# Side-chain changes in an antibody Fv against a WYL domain protein

The starting design is an antibody Fv modelled against a WYL domain-containing protein from Coriobacteriaceae. Its heavy chain (HC) meets the target with all three CDR loops, and its light chain (LC) mainly with CDR-L1.

Target sequence, possibly one domain of the protein: MEYRQTDGKTRRVHKQYVDVVARILAGGQVVPVTVCWVDGRCFTIDEIVSSTGFGLTVHGIRTATYKVRFGGHATELYLEEQARERPDGSQAHLMRWWVWAFDRTLESERRR

Starting design: VH: EVQLVESGGGLVKPGGSLRLSCAASGFDFDDYNMHWVRQTPEKRLEWVATITYDGGSTYFPDSVKGRFTISRDNAKNSLYLQMNSLRAEDTAVYYCARARDEDSFTYSHVPGVWGQGTTVTVSS VL: DIVMTQTPLSLSVTPGQPASISCKSSQRLGNYKGQSFLNWYLQKPGQSPQLLIYYVSKRASGVPDRFSGSGSGTDFTLKISRVEAEDVGVYYCMQDLNIRLTFGGGTKVEIK

This is the structural model for those sequences.
């Protein structure tokens, strides 16, 4: 169960994988351009505030963080890279993008 | 129960200004994107403004961009519409509307719950 | 902006008979995942609009199952299988493909 501070309010969140259209620059930088939500609605990134590049590999996964504004939100966009070995011994690289998404409180839970 | 109560409507001359308010109750106001939608005397519905749950971004149609400002005070459960340089075509019933309940990420822009409206008349 | 055109402008229906309302958009409302962003509202006399249908065919909470929506691309239909006196009012379609919402011109439904 994850919690994050947003505009002075602590909100319960979950990891949500999303589709991203990105540019891969000639120098190897990955630049996200468009974020698409699970229903397929797409939002162009208005601003990339900062990015970290890939950090150290932990448990076979390394992550790059982008602070972005899109769809009316300032948020963090994460790029995971994970190397996997296929049954035939070859390598596959799984690249996935995710964001923190808000958990919605059910009506019964709100009245506590 | 969810309630949205608009106020601040009235008669104003062209070029004037007016500030509408919407008092929200019965739900966690700071979890929802909010809208203003107006209904003309001809009964057409027109979207006027949207503000995200945290107040971080605002959106307007070209017809009101630069003249209208939307804001919210999450501590007071209140939504506002500042209308400047009013024109006769801004005459309408103005509705405050809450986004429909949607899973998690806040990209729903479907007005789900509407207030009763407040009337703005712009005439000489 | 996306123009939403409704037909007919008005409709007189004998109680218990079906009704059908058409909504046509100036551009496709679907995305790469097959979701279309088309909604229906009813405004009963003296009341504010209320959401009936979202995502083309999903009924909002409390909406009777005599209301059904269908369509894809640019062409959408709201059907009332058996019109009741409480169904009188003006019906609007609305698209939310992006954050710039637009409504159809409305269809007035009356009992004759």
């Amino acid at each position: 169960m994850e919690y994050r501070q947003t505009d002075g309010k602590t909100r319960r969140v979950h990891k949500q994988y999303v589709d991203v259209v990105a540019r891969i620059l000639a120098g190897g930088q990955v630049v996200p351009v468009t974020v698409c939500w699970v229903d397929g609605r797409c939002f162009t990134i208005d601003e990339i505030v900062s990015s970290t590049g890939f950090g150290l590999t932990v448990h076979g996964i390394r992550t790059a963080t982008y602070k972005v504004r899109f769809g009316g939100h300032a948020t963090e966009l994460y790029l995971e890279e994970q190397a996997r070995e296929r049954p035939d011994g070859s390598q596959a690289h799984l690249m996935r993008w995710w964001v923190w998404a808000f958990d919605r409180t059910l009506e019964s839970e709100r009245r506590r | 129960e969810v309630q949205l109560v608009e106020s601040g409507g009235g008669l104003v001359k062209p070029g004037g200004s007016l500030r509408l308010s919407c008092a929200a109750s019965g739900f966690d106001f700071d979890d929802y994107n909010m809208h203003w939608v107006r209904q003309t005397p001809e009964k057409r519905l027109e979207w006027v403004a949207t503000i995200t749950y945290d107040g971080g971004s605002t959106y307007f149609p070209d017809s009101v961009k630069g003249r209208f400002t939307i804001s919210r005070d999450n501590a007071k459960n209140s939504l506002y519409l500042q209308m400047n340089s009013l024109r006769a075509e801004d005459t309408a019933v103005y509705y405050c509307a809450r986004a429909r309940d949607e899973d998690s990420f806040t990209y729903s822009h479907v007005p789900g719950v509407w207030g009763q409206g407040t009337t703005v008349t712009v005439s000489s | 902006d996306i123009v939403m055109t409704q037909t007919p402008l008005s409709l007189s229906v004998t109680p218990g008979q079906p009704a059908s309302i058409s909504c046509k958009s100036s551009q496709r409302l679907g995305n790469y995942k097959g979701q279309s962003f088309l909604n229906w509202y009813l405004q009963k006399p003296g009341q504010s609009p209320q959401l009936l249908i979202y995502y083309v065919s999903k009924r909002a909470s409390g909406v009777p199952d005599r209301f059904s929506g269908s369509g894809s691309g640019t062409d959408f239909t709201l059907k009332i299988s058996r019109v009741e006196a409480e169904d009188v009012g003006v019906y609007y379609c609305m698209q939310d493909l992006n954050i710039r919402l637009t409504f159809g011109g409305g269809t007035k439904v009356e009992i004759k």

Binder residues carry HC or LC, and residues without a prefix belong to the target. Numbering runs sequentially along each chain and follows no antibody scheme. All structures and outcomes here come from prediction, with nothing measured in an experiment.

At the start, HC D30 and HC D31 face the basic pair K9 and R11. HC Y53 lies against R11, H73 and F102, while HC F105 in CDR-H3 sits among W37, F70, V99 and A101. The light chain covers the stretch from V38 to R41 and reaches D19.

## Mutant 1: LC F37R

Computed binding goes down with LC F37R, and the start remains the working design. The CDR-L1 phenylalanine rests against D39 and R41, so an arginine here would meet both an opposite and a like charge. The mutant cannot be placed reliably on the target, which leaves the cause open.

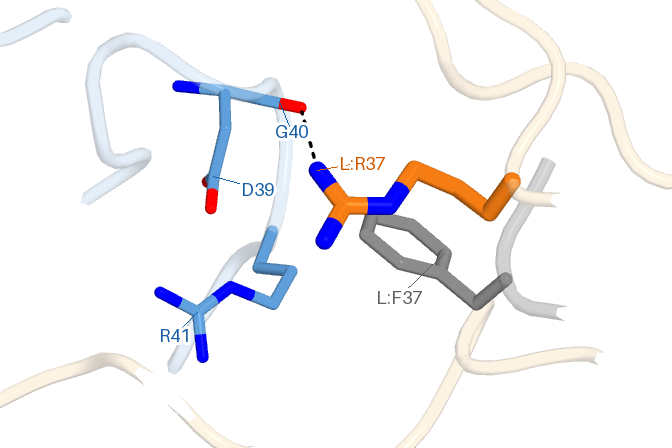
LC F37R beside D39, G40 and R41, with the old side chain in gray, the new one in orange and target residues in blue. Here and below, any dashes link polar atoms that lie close in one sampled model; the text goes by what most predictions agree on, which may be fewer bonds.

## Mutant 2: HC T52S and LC Q35N

Together, HC T52S and LC Q35N raise computed binding, and both enter the working design. In CDR-H2, HC S52 keeps the threonine's contact with G72 and adds a hydrogen bond to R69. In CDR-L1, the glutamine only grazes D39, whereas LC N35 hydrogen-bonds to its backbone. The smaller side chains may position their polar groups better, though neither change can be credited alone.

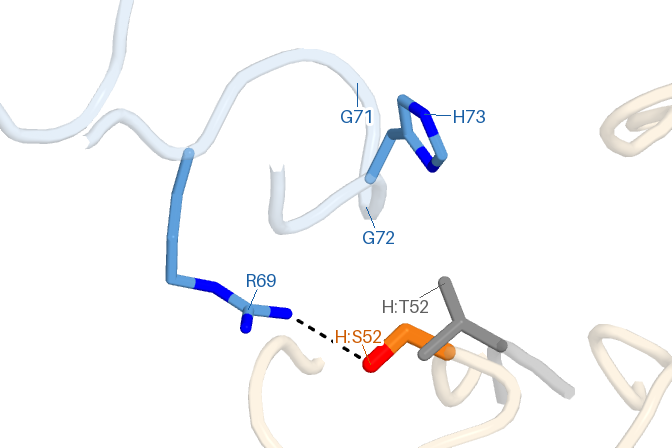
HC T52S with R69, G71, G72 and H73.

## Mutant 3: HC G56S and LC D96F

Pairing HC G56S with LC D96F lowers computed binding, so neither is kept. HC position 56 stays marginal, brushing R69 before and H73 after. LC D96 in CDR-L3 holds R41 through a salt bridge and a backbone hydrogen bond, while phenylalanine merely leans on it. HC S57 also loses a hydrogen bond to R69. These lost polar contacts are a plausible cause.

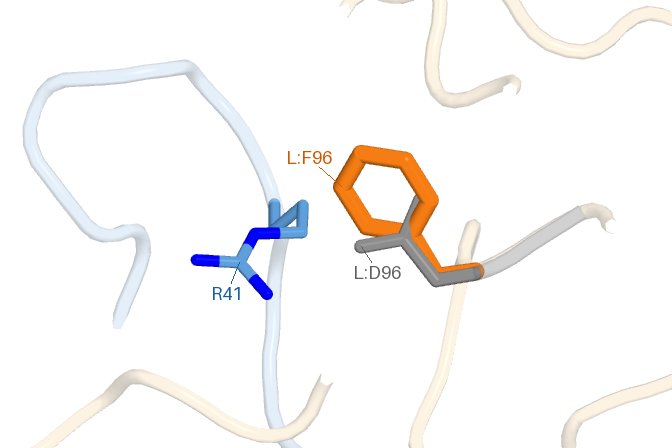
LC D96F next to R41.

## Mutant 4: HC Y107I

With HC Y107I, computed binding goes up, and the change is carried forward. The CDR-H3 tyrosine touches G71 and H73, and the isoleucine only H73. Elsewhere, HC Y59 gains contact with D46 and HC H109 with G71, although HC F105 leaves F102. A more compact hydrophobic side chain may let its neighbours settle closer to the target.

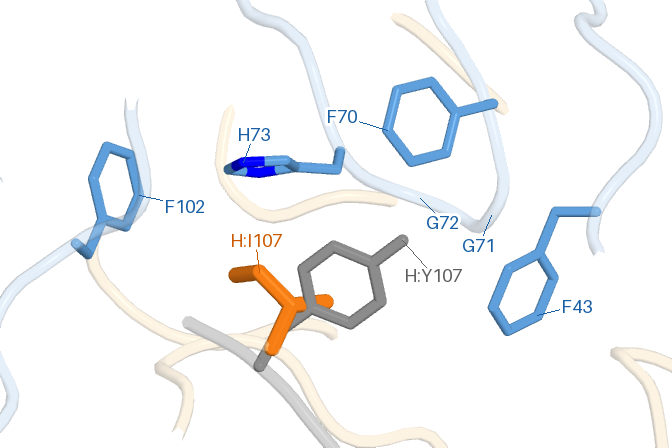
HC Y107I among F43, F70, G71, G72, H73 and F102.

## Mutant 5: LC F37R

LC F37R, now made on the updated working design, sends computed binding up and is kept. Where the phenylalanine simply lies against D39 and R41, the arginine forms a salt bridge with D39 and stays against R41 despite their like charges. LC N35 also settles against D39. HC I107 leaves H73, LC Y32 leaves G40, and LC K33 loses its hydrogen bond to the V38 backbone.

The same change lowers computed binding in mutant 1. The changes adopted since then may allow a pose in which the salt bridge outweighs the repulsion.

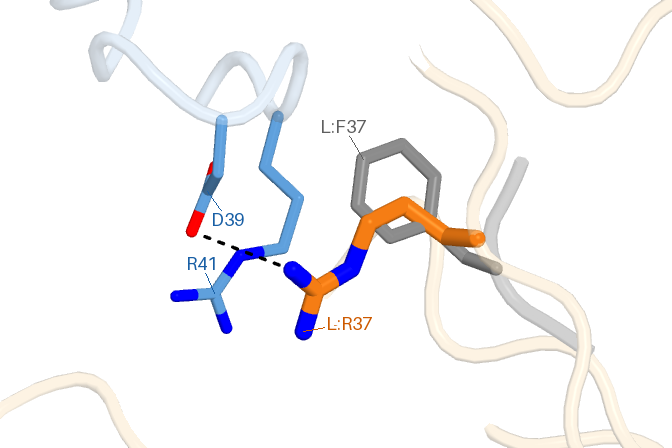
LC F37R with D39 and R41.

## Mutant 6: HC Y32Q and HC Y53A

Combining HC Y32Q and HC Y53A drives computed binding far down, and both tyrosines stay. In the working design, HC Y32 in CDR-H1 hydrogen-bonds to R110, and HC Y53 in CDR-H2 bonds to the A74 backbone while resting on F102. Alanine offers neither a ring nor a hydroxyl, and glutamine is more flexible than tyrosine. The mutant's pose is too uncertain to show which loss matters.

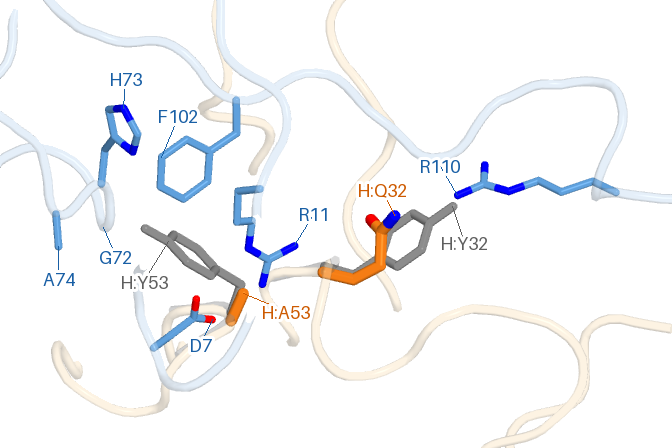
HC Y53A and HC Y32Q laid onto the earlier design's pose, near target residues including R11, A74, F102 and R110.

## Mutant 7: HC H109N and LC R37E

Computed binding falls with HC H109N plus LC R37E, and the pair is set aside. In CDR-H3, asparagine preserves the histidine's hydrogen bond to the G71 backbone but not its close fit against F43 and G71. LC E37 still touches R41 but cannot pair with the acidic D39. New contacts elsewhere, including a salt bridge from HC E102 to R41, apparently do not compensate.

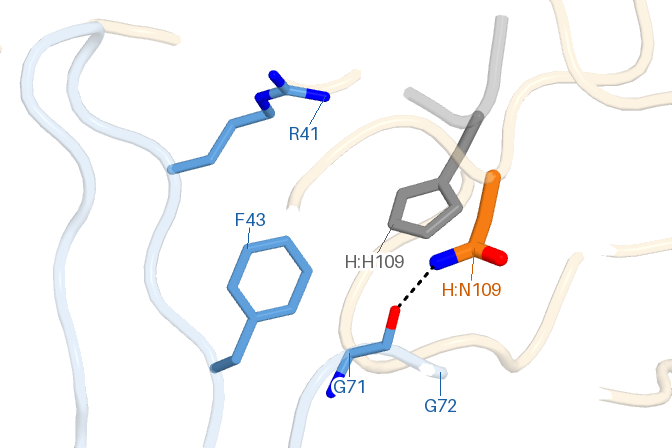
HC H109N with R41, F43, G71 and G72.

## Mutant 8: HC F105P

HC F105P leaves computed binding about level, and the working design keeps its phenylalanine. By now that ring lies against R11, F102 and D103, whereas proline touches R104. HC S104 gains a hydrogen bond to the F102 backbone and HC I107 reaches F70 and G71, while LC I99 loses F43. CDR-H3 seems to trade one set of contacts for a comparable one.

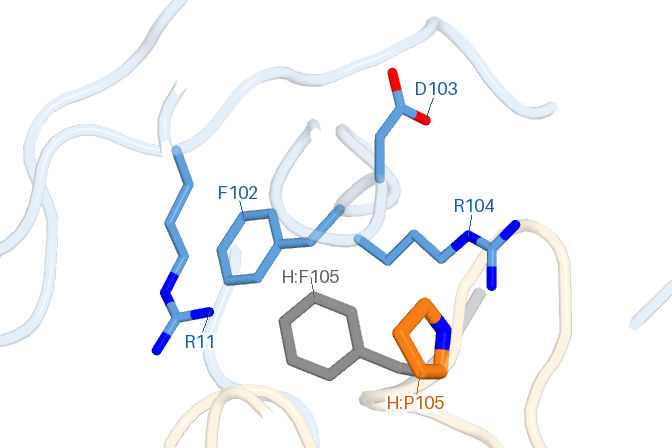
HC F105P beside R11, F102, D103 and R104.

## Mutant 9: HC D54Q

HC D54Q brings a large drop in computed binding and is discarded. The CDR-H2 aspartate sits against D7 and forms a salt bridge with R69. Glutamine is longer and neutral, so losing the charge pair is a likely cause, although there is no dependable pose to confirm it.

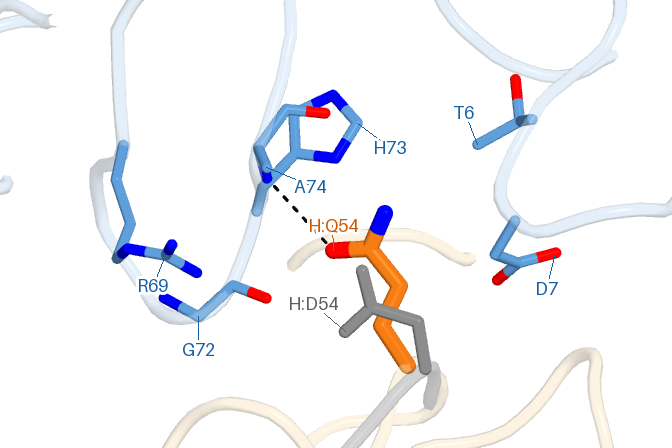
HC D54Q with T6, D7, R69, G72, H73 and A74.

## Mutant 10: HC D103W and HC S104I

With HC D103W and HC S104I, computed binding goes down sharply, and neither is retained. HC D103 only skims F102, D103 and R104, and HC S104 touches W37. In the mutant, the tryptophan meets T6 and H73, and the isoleucine meets T6, R11 and F102. HC I107 gains contacts too, but HC D30 and HC D31 lose their salt bridges to K9, and HC D30 its backbone hydrogen bond to R11. The added bulk in CDR-H3 may pull CDR-H1 away from its partners.

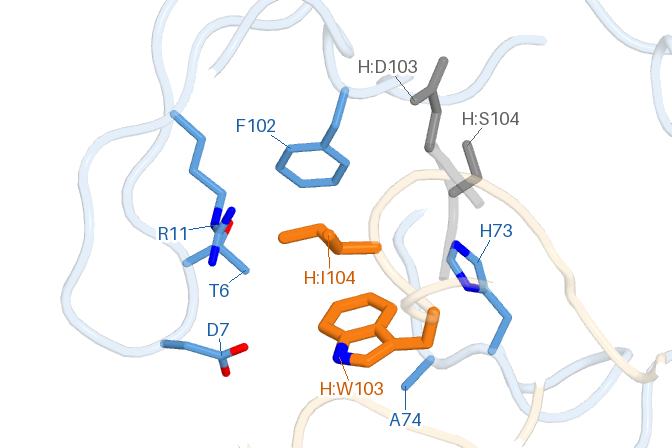
HC S104I and HC D103W, with the old binder laid onto the new pose, near T6, D7, R11, H73, A74 and F102.

## Mutant 11: HC Y32F and HC Y53F

Computed binding drops steeply under HC Y32F and HC Y53F, so the working design stands. Without the hydroxyls, the hydrogen bonds to R110 and the A74 backbone disappear. HC F32 lies against R104 and HC F53 against T6, R11 and F102, while HC H109 loses its packing with G71. Taken with mutant 6, this suggests that at least one of the hydroxyls matters, though neither is tested alone.

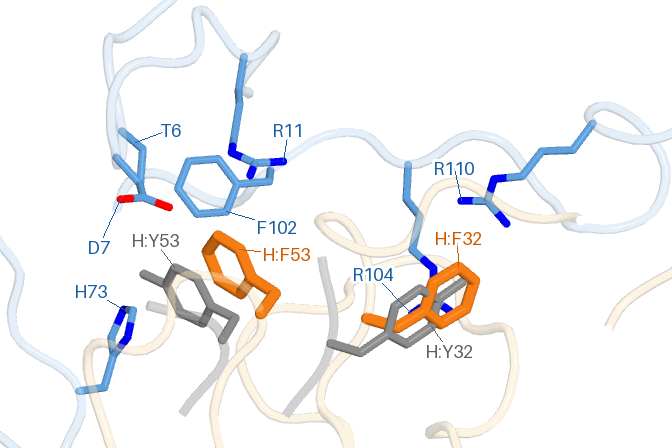
HC Y53F and HC Y32F near target residues including T6, R11, F102, R104 and R110.

## Mutant 12: HC T106P and LC R37Q

HC T106P with LC R37Q takes computed binding down, and both are dropped. Proline keeps the CDR-H3 threonine's contact with H73 and F102 but not its hydrogen bond to H73. LC Q37 stays against R41 without the salt bridge to D39. CDR-H3 gains backbone hydrogen bonds to F102 and R104, but HC Y53 leaves F102 and HC H109 leaves F43. Either change could account for the decline.

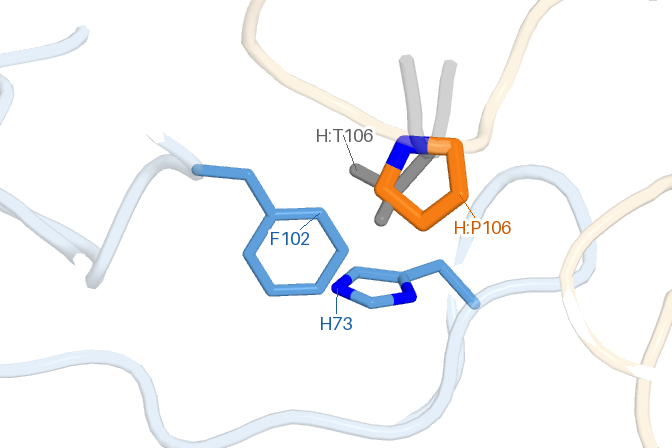
HC T106P with H73 and F102.

## Mutant 13: HC I107T

Computed binding is lower with HC I107T, so isoleucine stays. In the working design it nestles against W37 and F43, with its backbone hydrogen-bonded to R41. Threonine keeps that bond, adds a side-chain bond to R41 and touches H73, but gives up the aromatic pair. Nonpolar contact appears to be worth more here than the extra hydrogen bond.

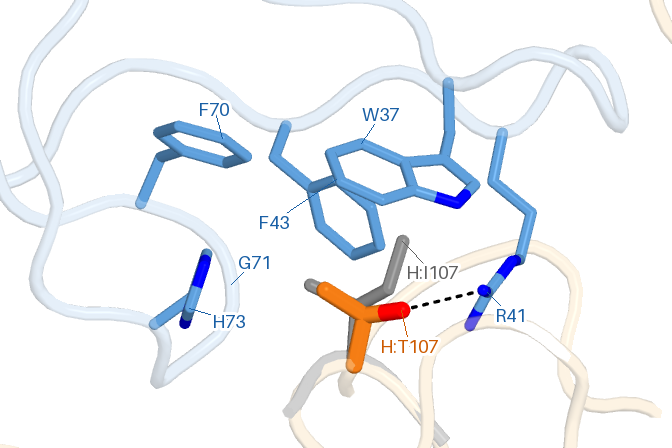
HC I107T among W37, R41, F43, F70, G71 and H73.

## Mutant 14: HC D54T

HC D54T cuts computed binding heavily and is not adopted. The aspartate's partners are again D7 and R69, and the mutant yields no trustworthy pose. Threonine is close to aspartate in size yet fares like glutamine, which points to the missing negative charge.

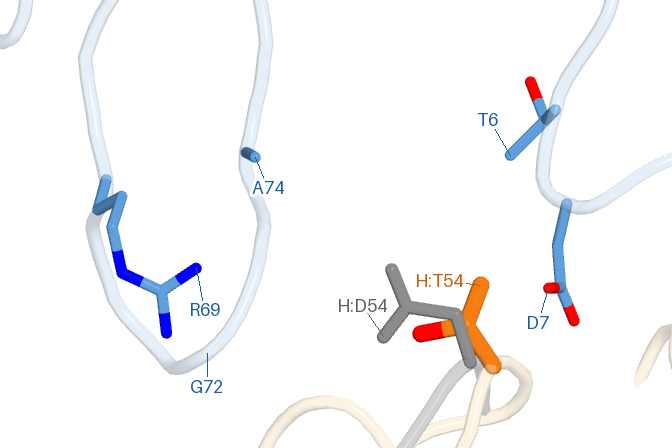
HC D54T with T6, D7, R69, G72 and A74.

## The final design

The best design overall is mutant 5, which carries HC T52S, HC Y107I, LC Q35N and LC F37R. Its computed binding is far above that of the start, and its interface is predicted with moderate confidence.

Final sequence: VH: EVQLVESGGGLVKPGGSLRLSCAASGFDFDDYNMHWVRQTPEKRLEWVATISYDGGSTYFPDSVKGRFTISRDNAKNSLYLQMNSLRAEDTAVYYCARARDEDSFTISHVPGVWGQGTTVTVSS VL: DIVMTQTPLSLSVTPGQPASISCKSSQRLGNYKGNSRLNWYLQKPGQSPQLLIYYVSKRASGVPDRFSGSGSGTDFTLKISRVEAEDVGVYYCMQDLNIRLTFGGGTKVEIK

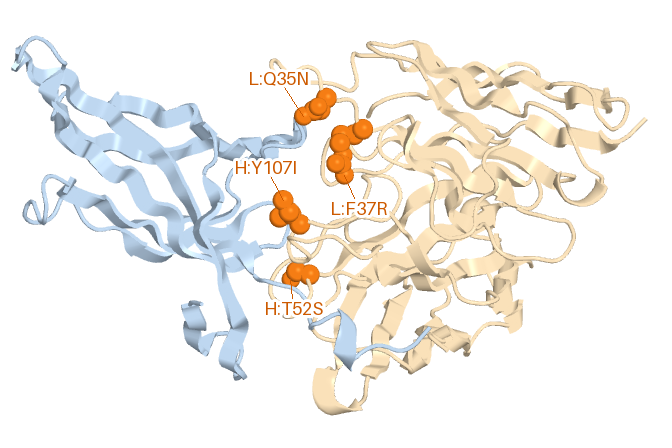
The whole final complex, with the target in pale blue, the binder in pale orange and side chains that differ from the start as orange spheres.

## What this target wants from a binder

The predictions favor matched charges, most clearly an aspartate at HC 54 facing R69. The final model also pairs HC D30 and HC D31 with the K9 and R11 patch, HC D101 with R104 and R110, and LC K33 with D19, though these positions are not varied. Arginine at LC 37, opposite D39, is favored in the design that already carries HC S52, HC I107 and LC N35.

They also favor a compact hydrophobic side chain at HC 107, against W37 and F43. Judged only as pairs, tyrosines suit HC 32 and HC 53, and small polar residues suit HC 52 and LC 35. Combined changes likewise argue for keeping HC T106, HC H109 and LC D96, whereas HC 105 accepts phenylalanine or proline.

The predictions weigh against neutralizing HC 54, removing both tyrosine hydroxyls, and adding bulk at HC 103 and HC 104 together. New contacts in CDR-H3 are not expected to help when established salt bridges are lost along the way.